# Editing a minibinder against the ClpXP specificity-enhancing factor

How can a small helical protein grip a surface made largely of loops? This site on the ClpXP protease specificity-enhancing factor from Betaproteobacteria mixes oily side chains with polar ones and exposed backbone, so a binder has to cover nonpolar surface without stranding groups that need hydrogen bonds. All structures and outcomes here come from computation, with nothing measured.

Target sequence: MDKKKPYLIKAIYDWCLNENTTPFLTVRLNGKSVVPIQFINEAEITLNISASATNGLSFNENDISFKARFNGIEEYLSIDYIEITAIFSKEDGDGLLFEVNTNNESSKQNSYKNSHLKVIK

Starting binder, 88 residues: MSKKDIKELIKILKNMLENAEEYKENGSEVARKEFLRDGVKFALAYSKVADKKDYKKIKKQLADAIYDIDKLIELLKELIEYFESLLN

Co-folded model of the target and the binder:
């Protein structure tokens, strides 16, 4: 994993807090992250990681951990940085994209094109 | 589907079964987390080698079983037997 990636993610998260906007993560699941059982069949998920949507959000050495509610039930999540494909402001559409090195063909086909996102290699 | 693919699927399913049984027995959070990680691995590995009808069927079976640990354990055992039969 690129050692700068956690710092870049934290920077966009903090930018969202300062702008009073909603930080969204996209995650391509590949077996390193822990997600609620209803998501294990999803190839890619999008998460609201704002303070209002999470409890106990922590930027750790290898993951972002937090609790969030799904269908009224609070669930634990651990999102491994290597699986994060984007962080961006919901309202502005601006942020960073990260290439995940998993046979690039699948990642290209599943990406939503957002002209406001800058790709980090 | 190659025999190598089938063996990998069986390995993942056996790990999932072990962790599901441990979680049922004692509520181990470590077992629950490993089960969830392996569930993603199984879904990814199977989606690459299964035809679309078989993948959709198993995806629905898993979705129907996720709220009942006993049904989940039974399904995992059935899937292991199924894939083992394909090796013979």
């Amino acid at each position: 994993m690129d050692k700068k990636k956690p710092y870049l993610i934290k920077a966009i998260y903090d930018w969202c807090l300062n702008e009073n906007t909603t930080p969204f993560l996209t995650v391509r699941l590949n077996g390193k992250s822990v997600v609620p059982i209803q998501f294990i069949n999803e190839a890619e998920i999008t998460l609201n990681i704002s303070a209002s949507a999470t409890n106990g959000l922590s930027f750790n050495e290898n993951d972002i951990s937090f609790k969030a509610r799904f269908n009224g039930i609070e669930e634990y999540l651990s999102i491994d940085y290597i699986e994060i494909t984007a962080i961006f402001s919901k309202e502005d559409g601006d942020g960073l994209l990260f290439e995940v090195n998993t046979n690039n063909e699948s990642s290209k086909q599943n990406s939503y094109k957002n002209s406001h996102l800058k790709v980090i290699k | 589907m190659s025999k190598k693919d089938i063996k990998e699927l069986i390995k993942i399913l056996k790990n999932m079964l072990e962790n599901a049984e441990e979680y049922k027995e004692n509520g181990s959070e470590v077992a629950r987390k490993e089960f969830l990680r392996d569930g993603v691995k199984f879904a990814l590995a199977y989606s690459k080698v299964a035809d679309k009808k078989d993948y959709k069927k198993i995806k629905k079976q898993l979705a129907d079983a996720i709220y009942d640990i006993d049904k989940l354990i039974e399904l995992l055992k059935e899937l292991i037997e199924y894939f083992e039969s394909l090796l013979n």

Each mutant is compared with the parent sequence, meaning the best design so far.

## L to E at position 36

How does changing L to E at position 36 affect binding? Predicted binding is severely impaired. The binder's L36, on helix 2, rests against target V34 and I37, whereas the mutant cannot be placed reliably. Glutamate probably fails to reproduce leucine's fit, and it brings a charge to an oily patch.

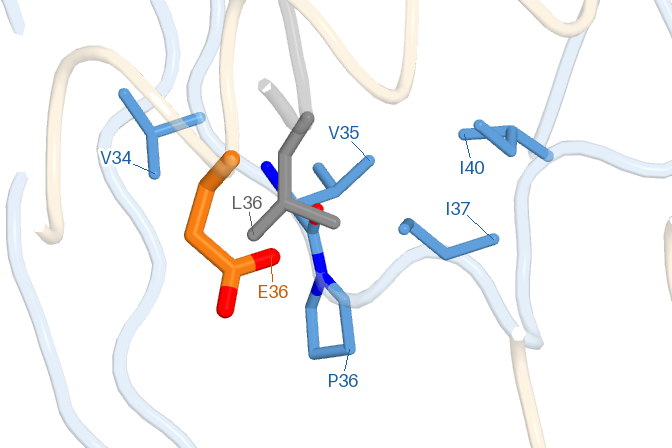
L to E at position 36 near target V34, I37 and I40, with the old side chain gray, the new one orange and target residues blue. These views use one predicted model apiece and draw its polar contacts as dashes; only those that persist from model to model count as bonds in the text.

## L to M at position 36

Does L to M at position 36 make the binder hold the target better? No, it is predicted to bind far worse. Leucine's contacts with target V34 and I37 again give way to an uncertain placement. Methionine is nonpolar but unbranched and flexible, which suggests that shape matters here as well as oiliness.

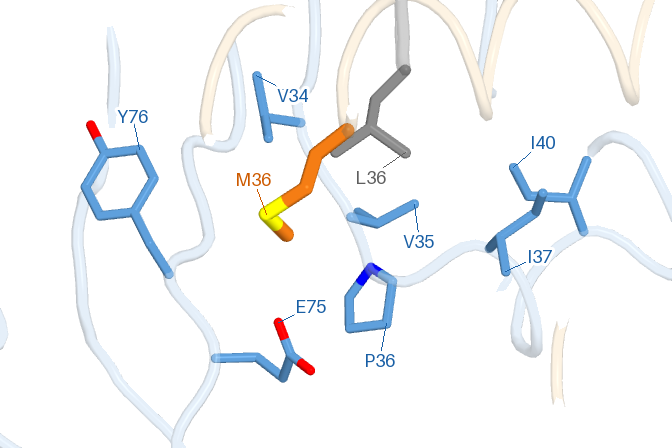
L to M at position 36, with target V34, I37, I40 and Y76.

## R to L at position 37

Does R to L at position 37 favour binding or disfavour it? The prediction strongly disfavours it. The binder's R37, on helix 2, lies against target K32 and V34 and hydrogen-bonds to the K32 backbone. Leucine's side chain cannot donate that bond, which may be why no dependable binding arrangement emerges.

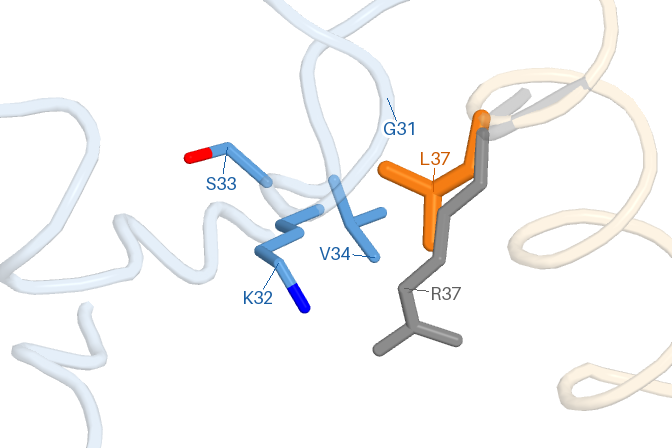
R to L at position 37, overlaid on the parent's pose beside target G31, K32, S33 and V34.

## K to R at position 41

Would K to R at position 41 give a stronger or weaker binder? A much stronger one is predicted, and this mutant becomes the parent sequence. On helix 2, lysine only touches target G31, while arginine also hydrogen-bonds to its backbone. Glycine leaves backbone accessible, plausibly suiting arginine's broad array of donors.

The binder also shifts. Its A43 gains target I40 and its L44 gains L29 and I40, while its K33 and R37 leave target V34 and its L36 leaves I37. The benefit may come from this reseating as well as the bond.

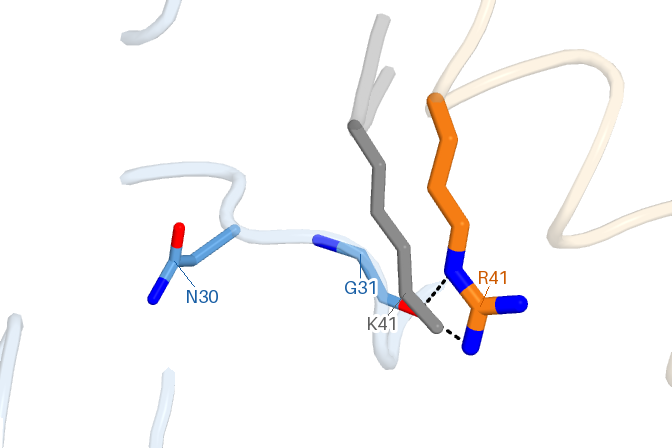
K to R at position 41, with target N30 and G31.

## Y to N at position 67

Consider Y to N at position 67: does it raise, lower or preserve binding? It lowers predicted binding sharply. The binder's Y67, in a loop, leans on target E75 and hydrogen-bonds to it, but the shorter asparagine keeps no lasting contact. The binder slips back, reversing the packing changes that came with R41. In this parent, tyrosine seems to help hold the newer position.

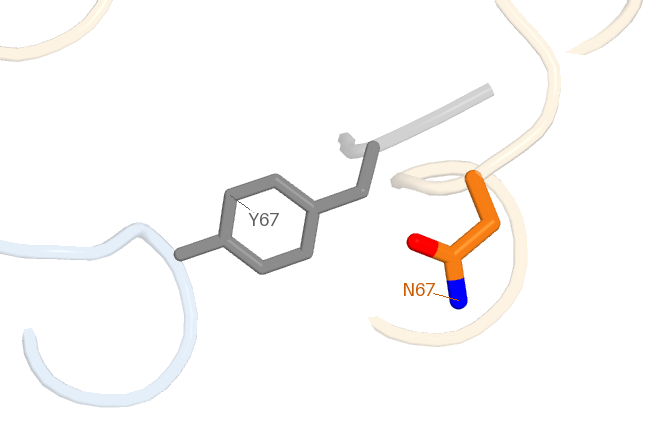
Y to N at position 67, with the old binder overlaid on the new pose and no target residue near enough to draw.

## L to F at position 36

True or false: the mutant with L to F at position 36 would outperform the parent sequence. False, it is predicted to fall far short. Leucine touches target V34 in the parent, while phenylalanine yields no trustworthy placement. A rigid, flat ring apparently cannot copy leucine's fit.

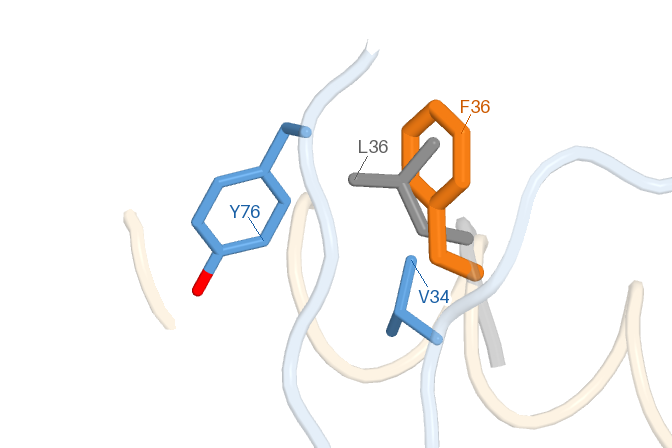
L to F at position 36, overlaid on the parent's pose near target V34 and Y76.

## Y to Q at position 55

What does Y to Q at position 55 do to binding? It greatly impairs binding in the model. The binder's Y55, on helix 3, hydrogen-bonds to the backbone of target I40. Glutamine merely grazes target N41, and the binder returns to its earlier packing around V34. Glutamine can donate hydrogen bonds but probably lacks the reach for this one.

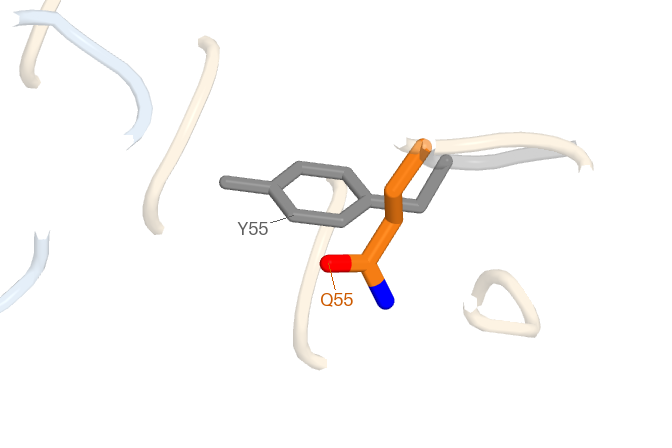
Y to Q at position 55, with the old binder overlaid on the new pose and no target residue in drawing range.

## G to L at position 39

Does G to L at position 39 improve the binder's grip? No, it is expected to bind worse. The binder's G39, on helix 2, only brushes target I37. Leucine makes fuller contact, and binder A43 reaches I37 too. These gains do not explain the loss, though a large side chain may crowd the space.

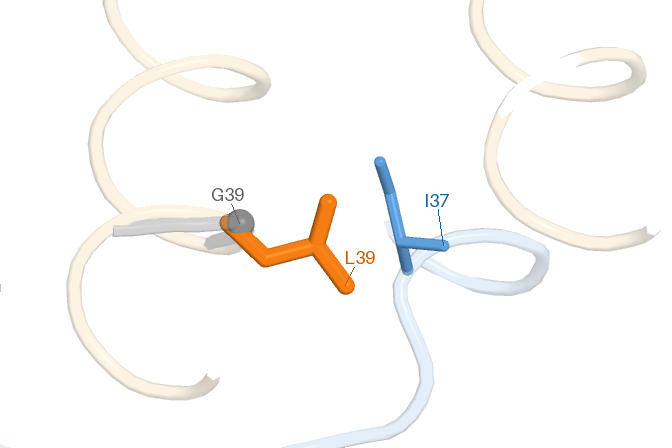
G to L at position 39, beside target I37.

## L to A at position 36

Is binding favoured or disfavoured by L to A at position 36? It is heavily disfavoured in the prediction. Alanine is probably too short to replace leucine against target V34, and the binder's placement becomes uncertain. With charged, flexible, aromatic and small replacements all faring badly, this position appears tuned to leucine.

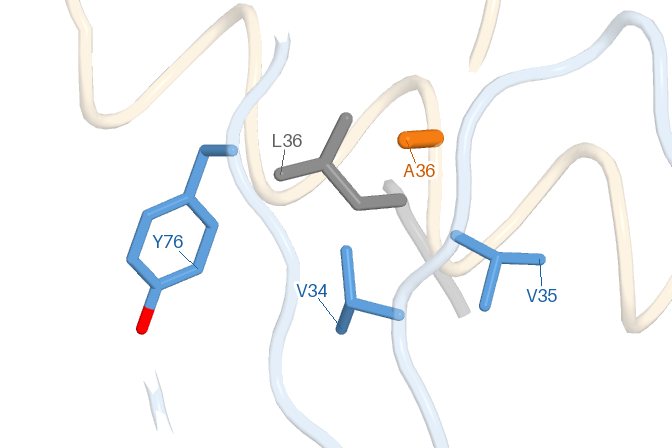
L to A at position 36, with target V34, V35 and Y76.

## K to W at position 59

Is the binder stronger or weaker with K to W at position 59? Much weaker, by prediction. From helix 3, K59 lies along target I37 and Q38 and hydrogen-bonds to N41 and the I40 backbone. Tryptophan touches I40 and N41 but forms neither bond. Binder Y55 also loses its backbone bond, and binder L44 leaves target A43. A slender chain with a polar tip seems to suit this spot better than a bulky ring.

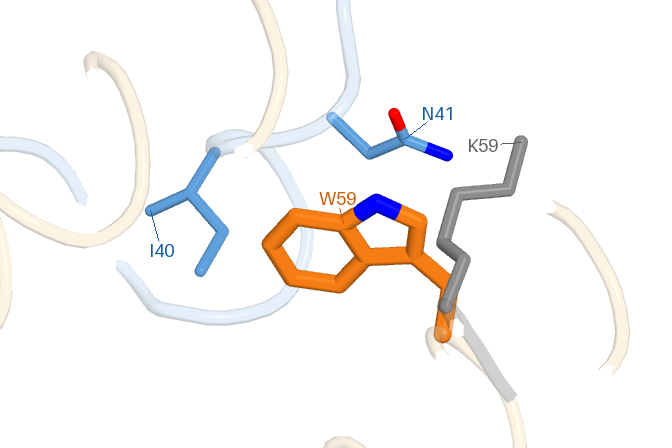
K to W at position 59 near target I40 and N41, with the old binder overlaid on the new pose.

## V to H at position 40

Take V to H at position 40: is binding raised, lowered or preserved? Computed binding is lowered drastically. The binder's V40, on helix 2, sits against target I40, and histidine leaves the complex without a reliable arrangement. Its larger, polar ring is probably a poor match for this nonpolar contact.

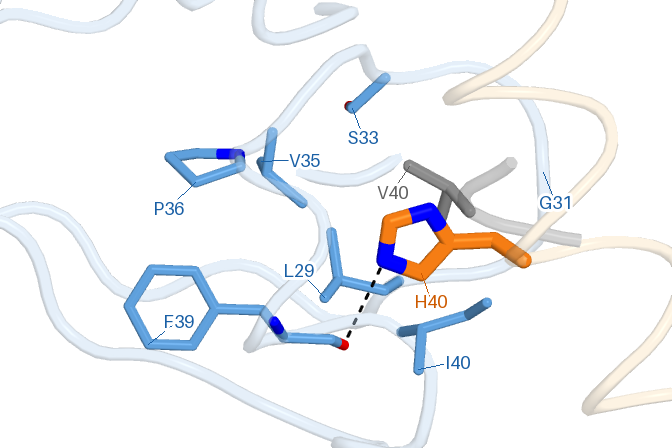
V to H at position 40, with target L29, G31, V35, F39 and I40.

## L to Y at position 44

True or false: changing L to Y at position 44 would beat the parent sequence. False, the mutant is expected to do far worse. The binder's L44, on helix 2, nestles among target L29, I40 and A43. With tyrosine, no convincing placement is found, perhaps because this oily cluster cannot accommodate a long ring ending in a hydroxyl.

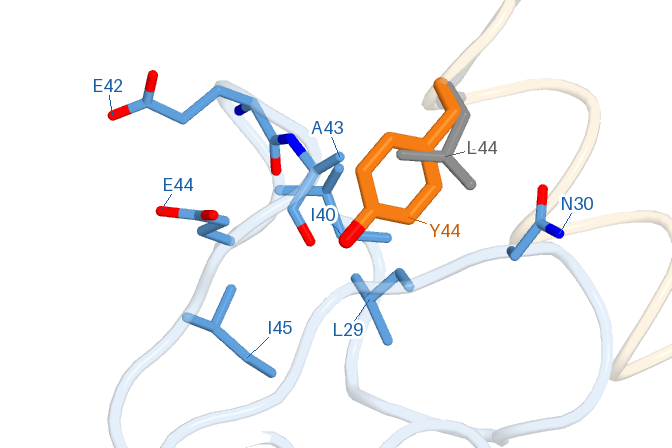
L to Y at position 44, overlaid on the parent's pose near target L29, N30, I40 and A43.

## G to K at position 39

How does binding fare with G to K at position 39? Modelled binding is badly impaired. Lysine presses on target I37, which glycine only skims, while binder A43 gains I37 and binder Y67 gains target I73. Again, added contacts do not account for the result. Crowding is plausible, perhaps worsened by a charge beside isoleucine.

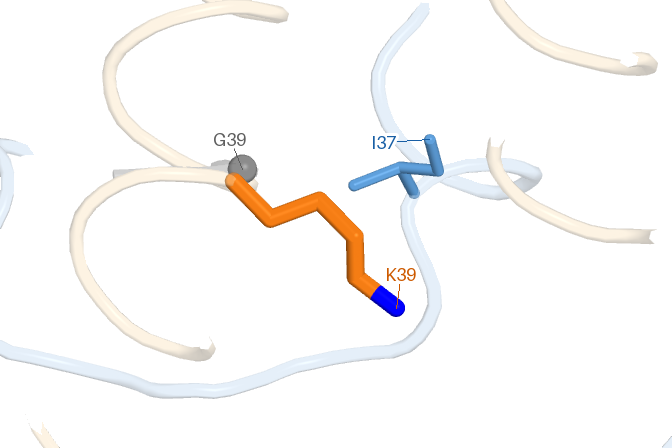
G to K at position 39, beside target I37.

## L to W at position 62

Does L to W at position 62 help the binder bind? No, predicted binding goes down. The binder's L62, on helix 3, meets target I37. Tryptophan meets I40 instead, and the binder shifts, regaining its early contacts around V34 while losing the packing that A43 and L44 acquired with R41. The ring seems incompatible with the parent's seating.

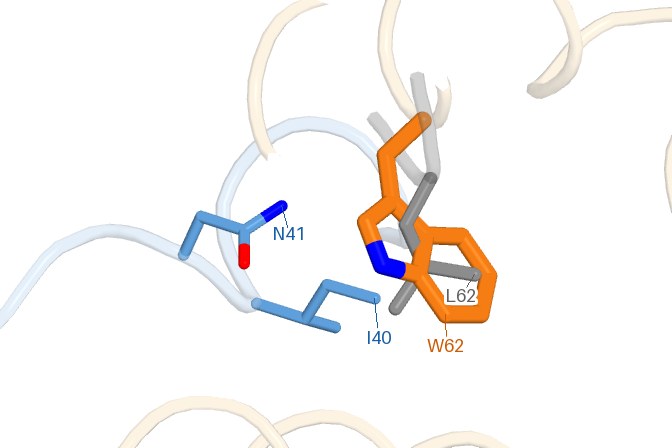
L to W at position 62 near target I40 and N41, with the old binder overlaid on the new pose.

## L to I at position 62

Does L to I at position 62 work for binding or against it? Strongly against it, the model predicts. Isoleucine gives up leucine's contact with target I37 and hardly reaches I40 and N41, and the binder shifts as it does with tryptophan. Isoleucine matches leucine in size but branches nearer the backbone, so shape again looks important.

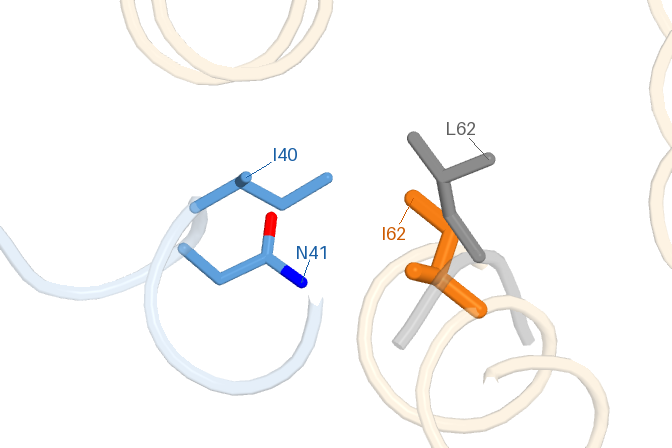
L to I at position 62 near target I40 and N41, with the old binder overlaid on the new pose.

## A to I at position 43

Would you call the binder stronger or weaker after A to I at position 43? Stronger in the prediction, so this mutant becomes the parent sequence, keeping R41. On helix 2, alanine touches only target I40, whereas isoleucine spans I37 and I40, probably filling spare nonpolar space. Binder R37 regains target V34, although binder L44 loses I40 and binder K59 loses I37.

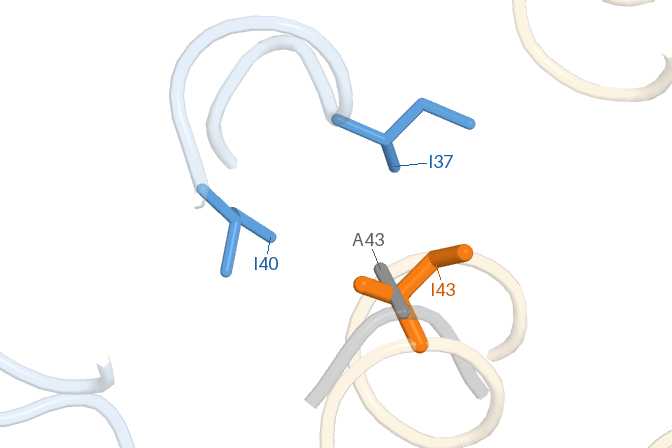
A to I at position 43, with target I37 and I40.

## Y to N at position 67, with I43 present

Consider Y to N at position 67 in this parent: does it raise, lower or preserve binding? It roughly preserves predicted binding, and the parent is kept. Asparagine loses tyrosine's packing against target E75 but this time hydrogen-bonds to it. The parents differ only at position 43, so I43 may steady the binder enough to make the ring dispensable.

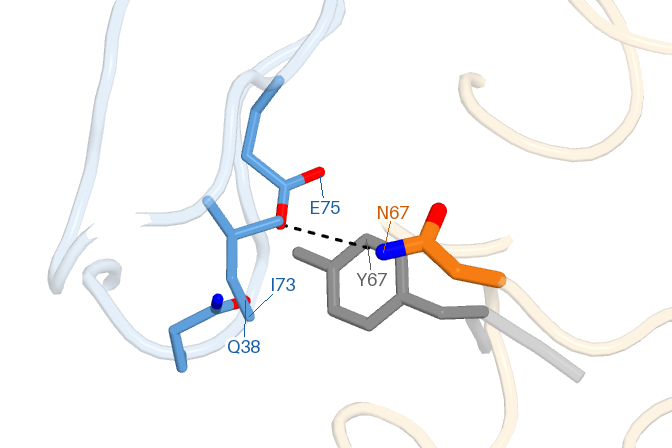
Y to N at position 67, with target Q38, I73 and E75.

## G to A at position 39

True or false: the mutant with G to A at position 39 would outperform the parent sequence. False, the two are predicted to be about level, and glycine stays. Like glycine, alanine only skims target I37, while binder R37 loses target V34 and binder L44 loses N30. A methyl group seems small enough to be tolerated, although the larger residues were tried in a different parent.

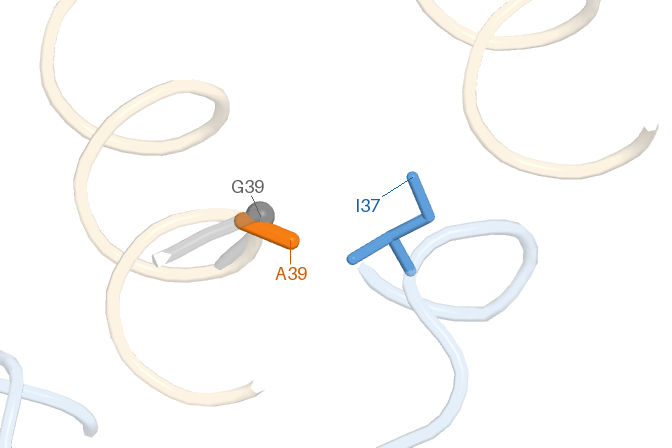
G to A at position 39, beside target I37.

## What this target wants

The best design carries K to R at position 41 and A to I at position 43. It has a confidently modelled interface and is predicted to bind far better than the starting binder.

Final sequence: MSKKDIKELIKILKNMLENAEEYKENGSEVARKEFLRDGVRFILAYSKVADKKDYKKIKKQLADAIYDIDKLIELLKELIEYFESLLN

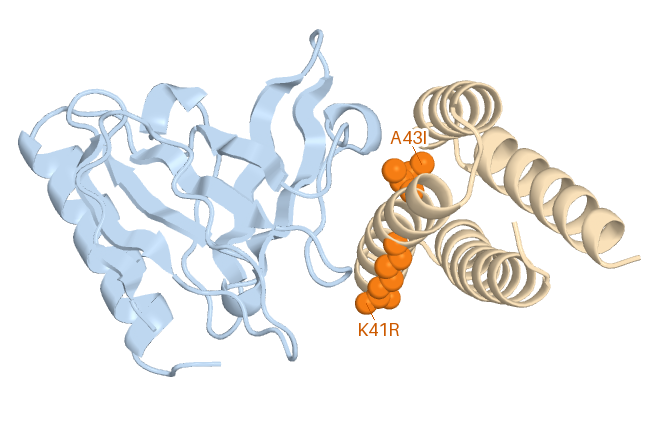
The whole final complex, with the target pale blue, the binder pale orange and the changed side chains as orange spheres.

The predictions favour closely fitted nonpolar side chains on the binder: L36 against target V34, V40 against I40, I43 across I37 and I40, L44 against L29 and A43, and L62 against I37.

Around these, they favour long donors that reach the target's backbone: binder R37 to target K32, R41 to G31, and K59 to I40. Binder Y55 matters in the parent where it is tested, although it is not among the final contacts. At binder position 67, a hydrogen bond to target E75 appears useful, and either tyrosine or asparagine supplies it once I43 is present.

The predictions argue against anything larger than alanine at binder position 39, against rings at 36, 40, 44, 59 and 62, and against assuming that a similar oily residue can stand in for leucine at 36 or 62.